Engineer: The target is a DUF1877 family protein from the Terrabacteria group: MATLMDLVAGETRDIVLAVSVDDVAGLSDPGRFVAHLPLGAGLDPTWLDLFSEACRIVTGSMEPPDFLDARRELDGGADLGERTIERVDRVWVEAVARVSDREVDRVAGRWIDLLDDEFGELPREEKPWIRELAGDLVTFARSARSAPDVLFAWSI

The starting binder is a nanobody: QVQLQESGGGLVQAGGSLRLSCAASGRTDSLVYMGWFRQAPGKEREFVAAVSGSSGSTYYADSVKGRFTISRDNAKNTVFLQMNSLKPEDTAVYYCAGMTSYGFVGNAETYDYWGKGTQVTVSS

Backbone model:
């Protein structure tokens, strides 16, 4: 079972085309897309809802909203076979981008606590990459400010 | 799109050392993690170590922590596993693996590319 998730910042049509032809490696090409975060198998969108909650707890803000509430359908339906493509609301992107460098480690720690509560204690060897991913989510959001669109491509 | 080739396996006496290499070619810029798994006869493939492509952060199974060191070269296309204080229990085929996304580094199912393996045999 492969839950494939990608966050991509760039031109809407270019992202949709790359996903539609299953050009996953091309999503990481900086000449084609502003930013790409490959979230891979074994994760699901609930992880990003918990990340959003961690941001709110640490920053004391009402933003970002849960990721579920920040996803929008594309015009004409974006069901491309095994993958669904959704637009990520700019409110979510901007709120994540505003997490300060000083706050990122605390967000990562709270995110791990929330994940442990939701799914049971994660193995110790898995926690450092989750900390790295928290930083990379913030970096992605900061880069995405300059992009025409931010899309979420996923399948279960 | 990515090819992985292990080298450096062989026969070594208990307490000895061995260094494995894994050369990556193709779309190596797509690799988020590279790592090592091992499989002894009749057992499931188990996680040994991994290294992040971007940060250089390292991850180890408890059974090898303190004895094995994973590292990358400056070009980031080759990964090494320095194995010290080897025990007969370390005898296995060692596989290099590559992962194109974030995910559970200790779970073989998350790795997209695999080498053919190199035999390590530790005699007592």

Numbering each chain sequentially, not by an antibody scheme, how does it sit?

Analyst: Its CDR3 loop lies across target Pro38, Glu126 and Trp129 and nearby hydrophobic residues. Binder Tyr33 in CDR1 and Tyr59 in CDR2 also rest against Trp129, while binder Ser52, Ser54 and Ser55 hydrogen bond to target Glu132. However plausible, all these structures and binding effects are predictions, not measurements.

Engineer: The first round edits the binder with glycine in place of Phe104 and aspartate in place of Gly106. What happens?

Analyst: A large predicted loss against the parent sequence, meaning the best design so far. Phe104 nestles among target Leu43, Trp47, Leu122, Glu126 and Trp129, and Gly106's backbone bonds to Glu126. The variant has no reliable pose, but glycine probably leaves a cavity, and aspartate may repel the glutamate.

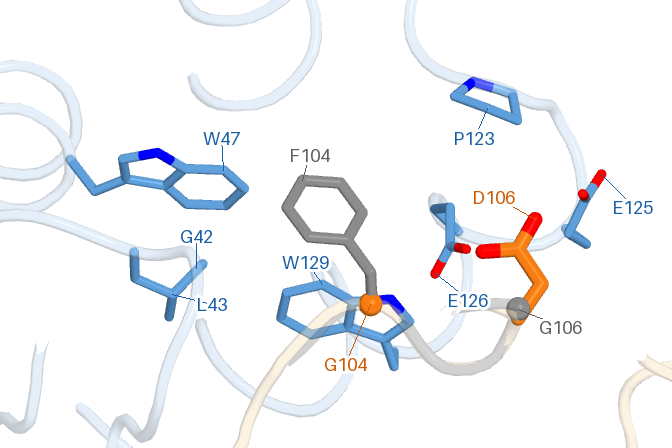
Glycine at 104 and aspartate at 106, overlaid on the parent pose near target Trp47, Glu126 and Trp129, with old side chains gray, new ones orange and target residues blue. Here and below, any dashes link polar atoms that lie close in one sampled model; only those that persist from model to model count as bonds in the text.

Engineer: What about glycine in place of Arg27 and lysine in place of Tyr59?

Analyst: Computed binding goes down. Arg27 only grazes target Ala25, whereas Tyr59 lies against target Pro128 and Trp129 and bonds to Glu132. Losing the tyrosine seems the likelier cause, though the swaps come together and the new contacts are uncertain.

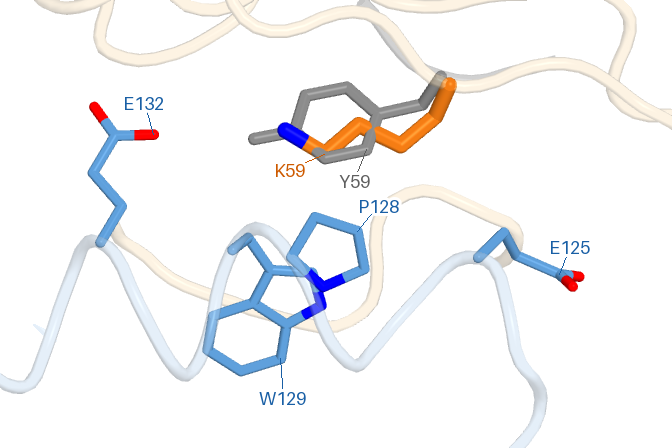
Lysine in place of Tyr59, near target Pro128, Trp129 and Glu132.

Engineer: And glycine in place of Phe104 with alanine in place of Val105?

Analyst: That scores far below the parent sequence. Both original side chains touch target Trp129, so shrinking them presumably strips away hydrophobic packing. No dependable placement emerges.

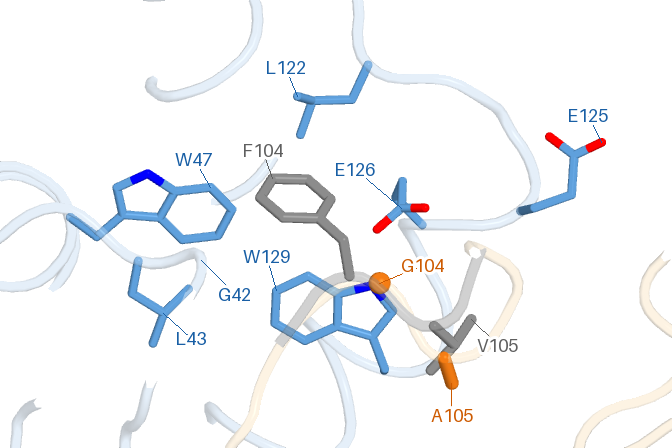
Glycine at 104 and alanine at 105, near target Trp47, Glu126 and Trp129.

Engineer: Serine in place of Tyr33 and methionine in place of Gly103?

Analyst: The pair is predicted to be very harmful. Target Trp129 meets Tyr33's ring and hydrogen bonds with Gly103's backbone. The new arrangement is unresolved, but serine cannot supply a ring, and methionine may crowd a spot where the loop runs close to the target.

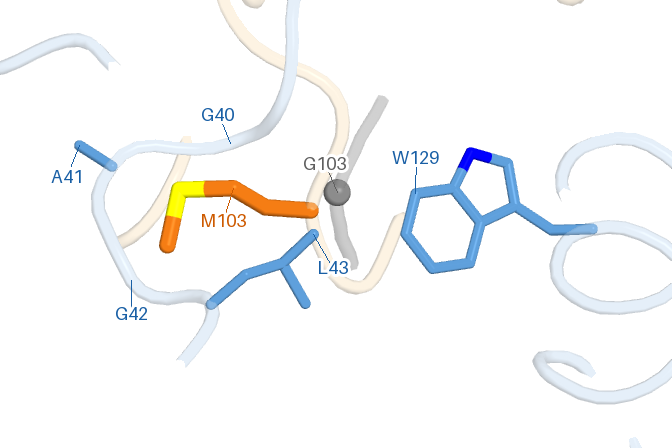
Methionine in place of Gly103, near target Gly40, Leu43 and Trp129.

Engineer: How do alanine in place of Ser101 and phenylalanine in place of Gly103 fare?

Analyst: Computed binding drops sharply, and the pose becomes uncertain. Ser101 rests on target Pro38, and alanine removes only its hydroxyl. A bulky ring at 103 is the bigger change and could disrupt the backbone bond to target Trp129, though either swap may contribute.

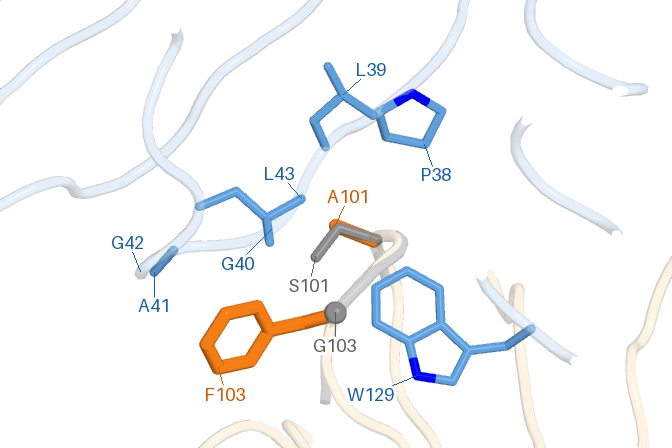
Alanine at 101 and phenylalanine at 103, near target Pro38, Gly40 and Trp129.

Engineer: This round has lysine in place of Arg27 and valine in place of Tyr102. The result?

Analyst: A predicted loss. Tyr102 fits against target Leu37, Trp129, Leu133 and Asp136, bonds to Asp136, and pairs backbones with Pro38. The variant cannot be placed reliably, but valine is probably too short to span that surface, while lysine keeps the charge at peripheral position 27.

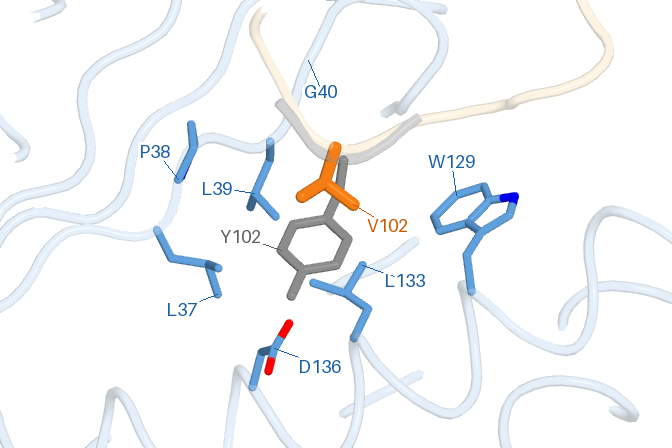
Valine in place of Tyr102, near target Leu37, Trp129, Leu133 and Asp136.

Engineer: Arginine in place of Tyr33 and lysine in place of Tyr102?

Analyst: It scores below the parent sequence. Both tyrosines lean on target Trp129. Positive charges might seem suited to the nearby acidic residues, but flexible, charged chains probably replace ring packing poorly. Where they would sit is unclear.

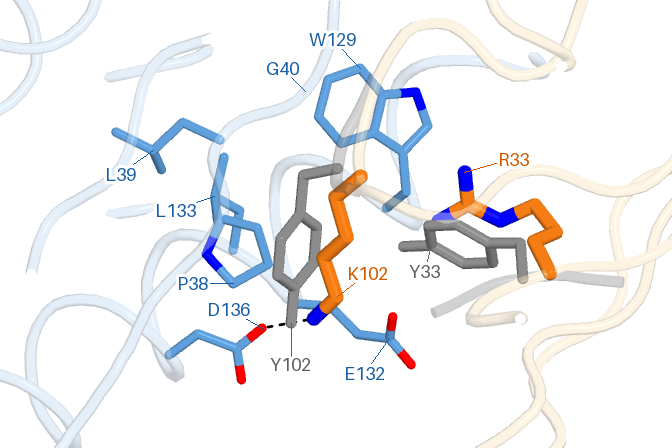
Arginine at 33 and lysine at 102, near target Trp129, Glu132 and Asp136.

Engineer: What of leucine in place of Phe104 and methionine in place of Val105?

Analyst: Computed binding falls, with no trustworthy pose. Both swaps keep hydrophobic side chains where the originals meet target Trp129, which suggests that shape or aromatic character matters too.

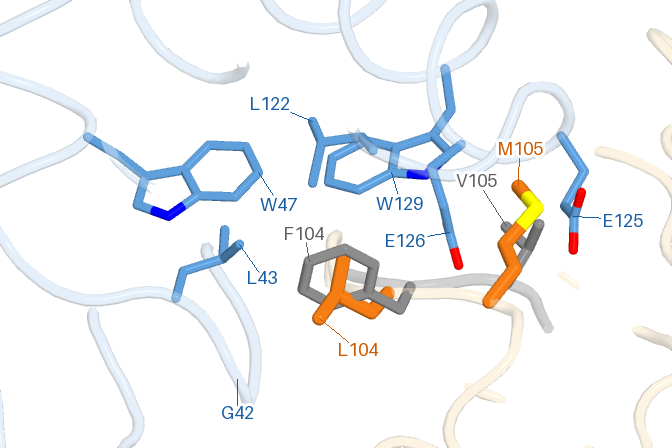
Leucine at 104 and methionine at 105, near target Trp47, Glu126 and Trp129.

Engineer: Methionine in place of Tyr102 and asparagine in place of Phe104?

Analyst: A large predicted loss. The CDR3 rings that contact target Trp129 both go, and polar asparagine is probably a poor partner for target Leu43 and Trp47. The new contacts cannot be assigned.

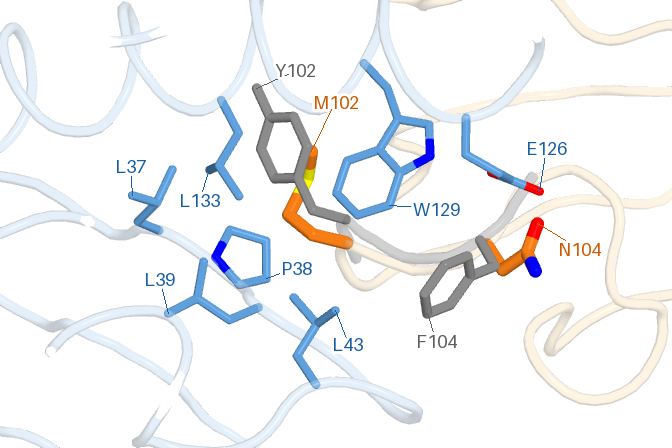
Methionine at 102 and asparagine at 104, overlaid on the parent pose near target Leu43, Trp129 and Leu133.

Engineer: Phenylalanine in place of Tyr33 and serine in place of Thr110?

Analyst: A predicted gain, and both swaps enter the parent sequence. Phe33 still lies on target Trp129, so the hydroxyl appears dispensable, while Ser110 gives up a faint touch on target Ala41. Binder Tyr59 shifts its hydrogen bond from target Glu132 to Trp129's backbone, binder Tyr102 now touches and bonds to Glu132, and binder Val105 leaves Trp129. This rearrangement may explain the gain, but neither swap can be credited alone.

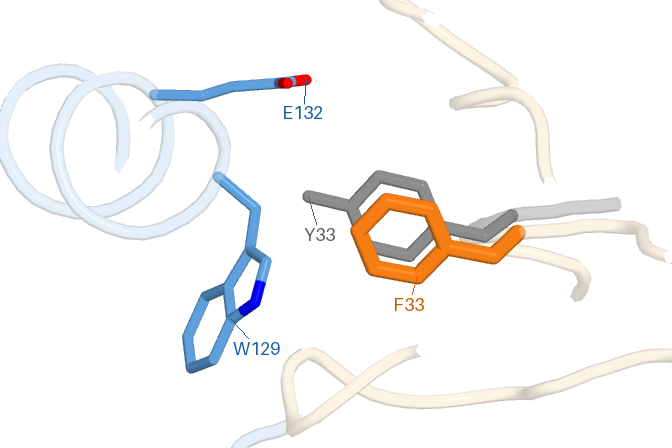
Phenylalanine in place of Tyr33, near target Trp129 and Glu132.

Engineer: From there, arginine in place of Tyr102 and leucine in place of Phe104?

Analyst: That scores far below the new parent sequence, and no clear pose results. Arginine could in principle pair with target Glu132 or Asp136, Tyr102's bonding partners. Any such attraction apparently fails to offset losing both rings beside target Trp129.

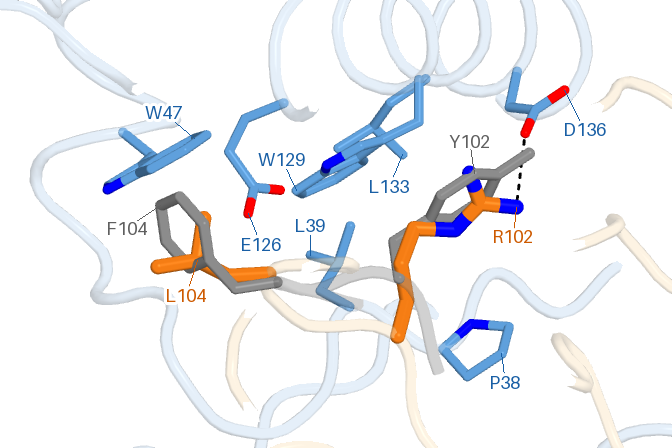
Arginine at 102 and leucine at 104, near target Trp47, Trp129 and Asp136.

Engineer: How about glycine in place of Ser101 and aspartate in place of Gly106?

Analyst: Computed binding goes down steeply. Where Ser101 sat against target Pro38, glycine only brushes Pro38 and Gly40. Asp106 keeps the backbone bond to target Glu126 but brings a negative charge close to it. Repulsion and looser packing probably outweigh binder Val105's renewed contact with target Trp129.

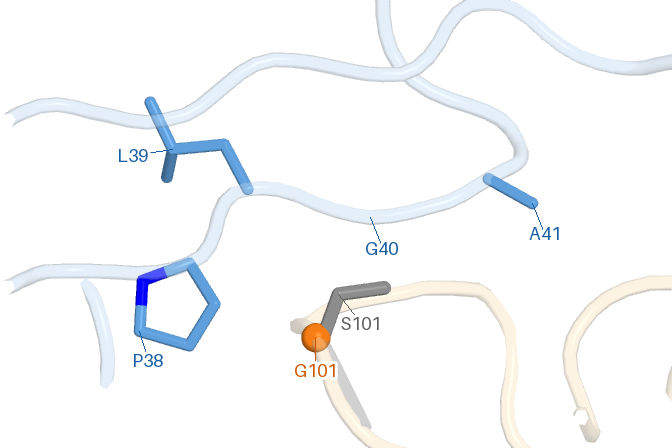
Glycine in place of Ser101, near target Pro38, Leu39 and Gly40.

Engineer: Isoleucine in place of Thr100 and threonine in place of Tyr102?

Analyst: Together they are predicted to be very harmful, leaving the placement in doubt. Thr100 hardly reaches target Pro38, so the likelier problem is at 102, where threonine seems too small to cover target Leu37, Trp129 and Leu133.

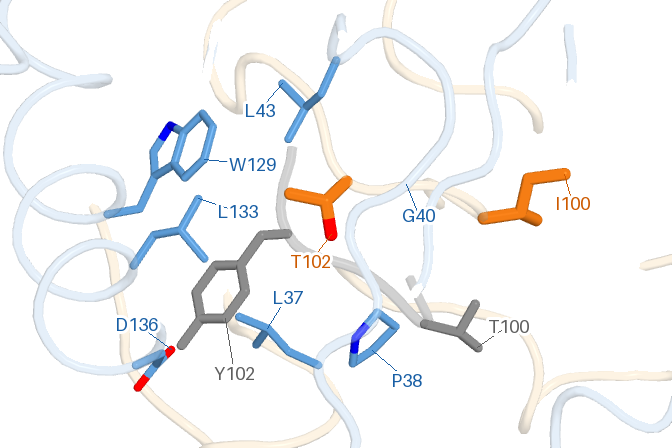
Isoleucine at 100 and threonine at 102, near target Leu37, Pro38 and Trp129.

Engineer: And tyrosine in place of Gly103 with leucine in place of Ser110?

Analyst: A large predicted loss, without a settled pose. Ser110 has no lasting target contact, while Gly103's backbone bonds to target Trp129. As with methionine and phenylalanine, there may be no room for bulk at 103, although each came with another swap.

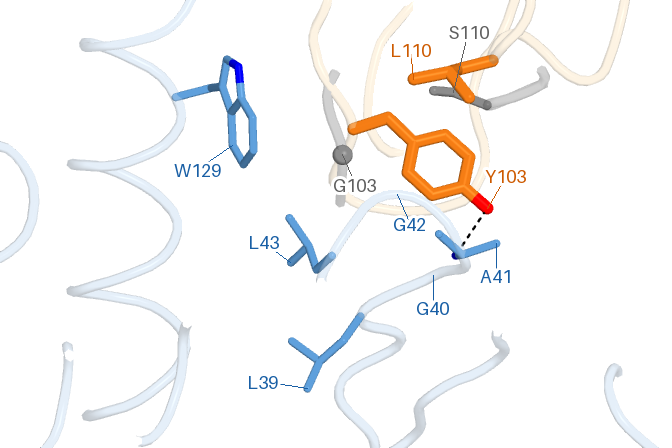
Tyrosine at 103 and leucine at 110, near target Gly40, Ala41 and Trp129.

Engineer: Methionine in place of Phe33 and asparagine in place of Val105?

Analyst: This scores far below the parent sequence. Methionine removes the ring lying on target Trp129. Val105 bonds to target Glu126 through its backbone, which asparagine could also do, so any harm there may involve loop shape. The variant's geometry is too uncertain to tell.

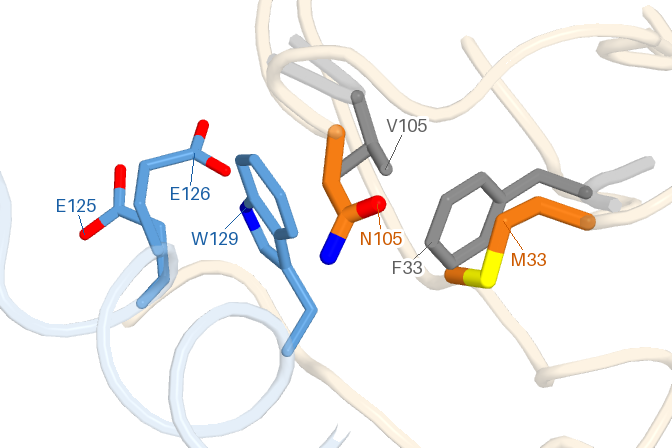
Methionine at 33 and asparagine at 105, near target Glu126 and Trp129.

Engineer: This round has threonine in place of Ser30 and serine in place of Gly106. What happens?

Analyst: Computed binding goes up, and both swaps carry forward. Thr30 rests on target Ala25, where serine had no stable contact. Ser106 keeps the backbone bond to target Glu126 and adds a side-chain bond, suggesting that a small neutral donor suits this acid better than aspartate does. Either swap may help, and the gain comes despite binder Lys65 nearing the similarly charged target Arg124.

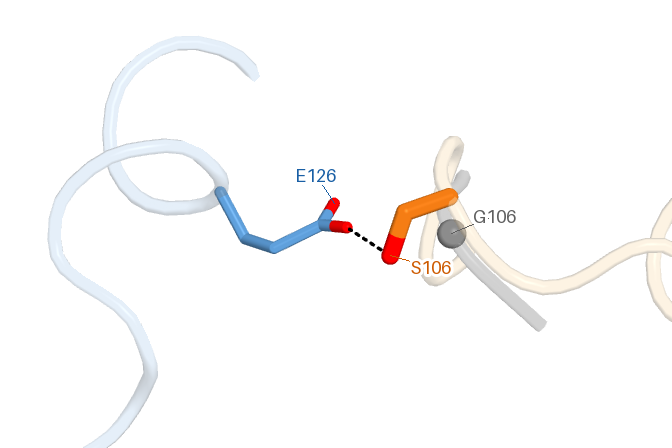
Serine in place of Gly106, beside target Glu126.

Engineer: Phenylalanine in place of both Tyr59 and Tyr102?

Analyst: A large predicted loss, although only hydroxyls are removed. Tyr59 bonds to the backbone of target Trp129, and Tyr102 to target Glu132 and Asp136. No convincing pose remains, so at least one of these hydroxyls seems important.

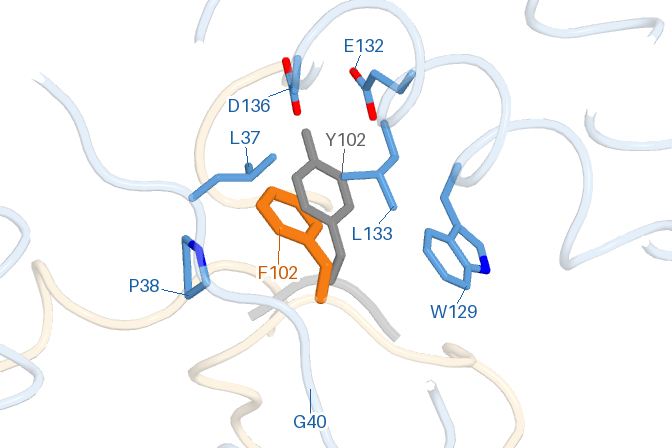
Phenylalanine in place of Tyr102, near target Trp129, Glu132 and Asp136.

Engineer: Tyrosine in place of Val32 and asparagine in place of Thr100?

Analyst: The pair scores above the parent sequence and is kept. Tyr32 lies against target Pro38, which valine only skimmed, while Asn100 lightly touches target Val24 and Pro38. Binder Tyr59 and Phe104 gain contact with target Glu125 and Gly42, respectively. Binder Tyr102 loses its bond to target Glu132 but pairs backbones with Gly40, and binder Lys65 no longer sits near target Arg124. Aromatic packing on proline is a plausible contributor, though it is not isolated.

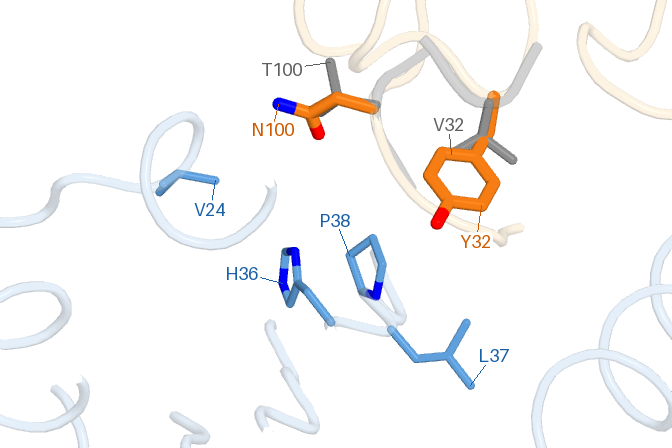
Tyrosine at 32 and asparagine at 100, near target Val24 and Pro38.

Engineer: Which design is best overall?

Analyst: The one carrying Thr30, Tyr32, Phe33, Asn100, Ser106 and Ser110, which scores far above the start and has a confidently predicted interface: QVQLQESGGGLVQAGGSLRLSCAASGRTDTLYFMGWFRQAPGKEREFVAAVSGSSGSTYYADSVKGRFTISRDNAKNTVFLQMNSLKPEDTAVYYCAGMNSYGFVSNAESYDYWGKGTQVTVSS

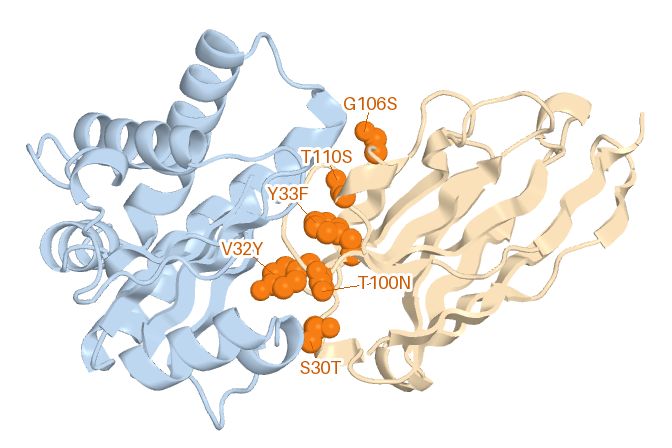
The final complex, with the target pale blue, the binder pale orange and side chains that differ from the start as orange spheres.

Engineer: What does this target want from a binder?

Analyst: The predictions favor aromatic rings around target Trp129. Binder Phe104 covers the hydrophobic patch by target Leu43 and Trp47, and phenylalanine suffices at binder position 33, while Tyr59 and Tyr102 combine packing with hydroxyl bonds. They also favor glycine at 103, serines at 52, 54, 55 and 57 facing target Glu132, serine at 101 against target Pro38 to Gly40, and valine at 105 with serine at 106 bonding to target Glu126. At the edge, binder Thr30 and Tyr32 add packing on target Ala25 and Pro38.

Because the swaps come in pairs, single-position lessons remain inferences. With that limit, the predictions argue against bulk at 103, negative charge at 106, removing the rings at 33, 59, 102 or 104, and stripping the hydroxyls from Tyr59 and Tyr102 together.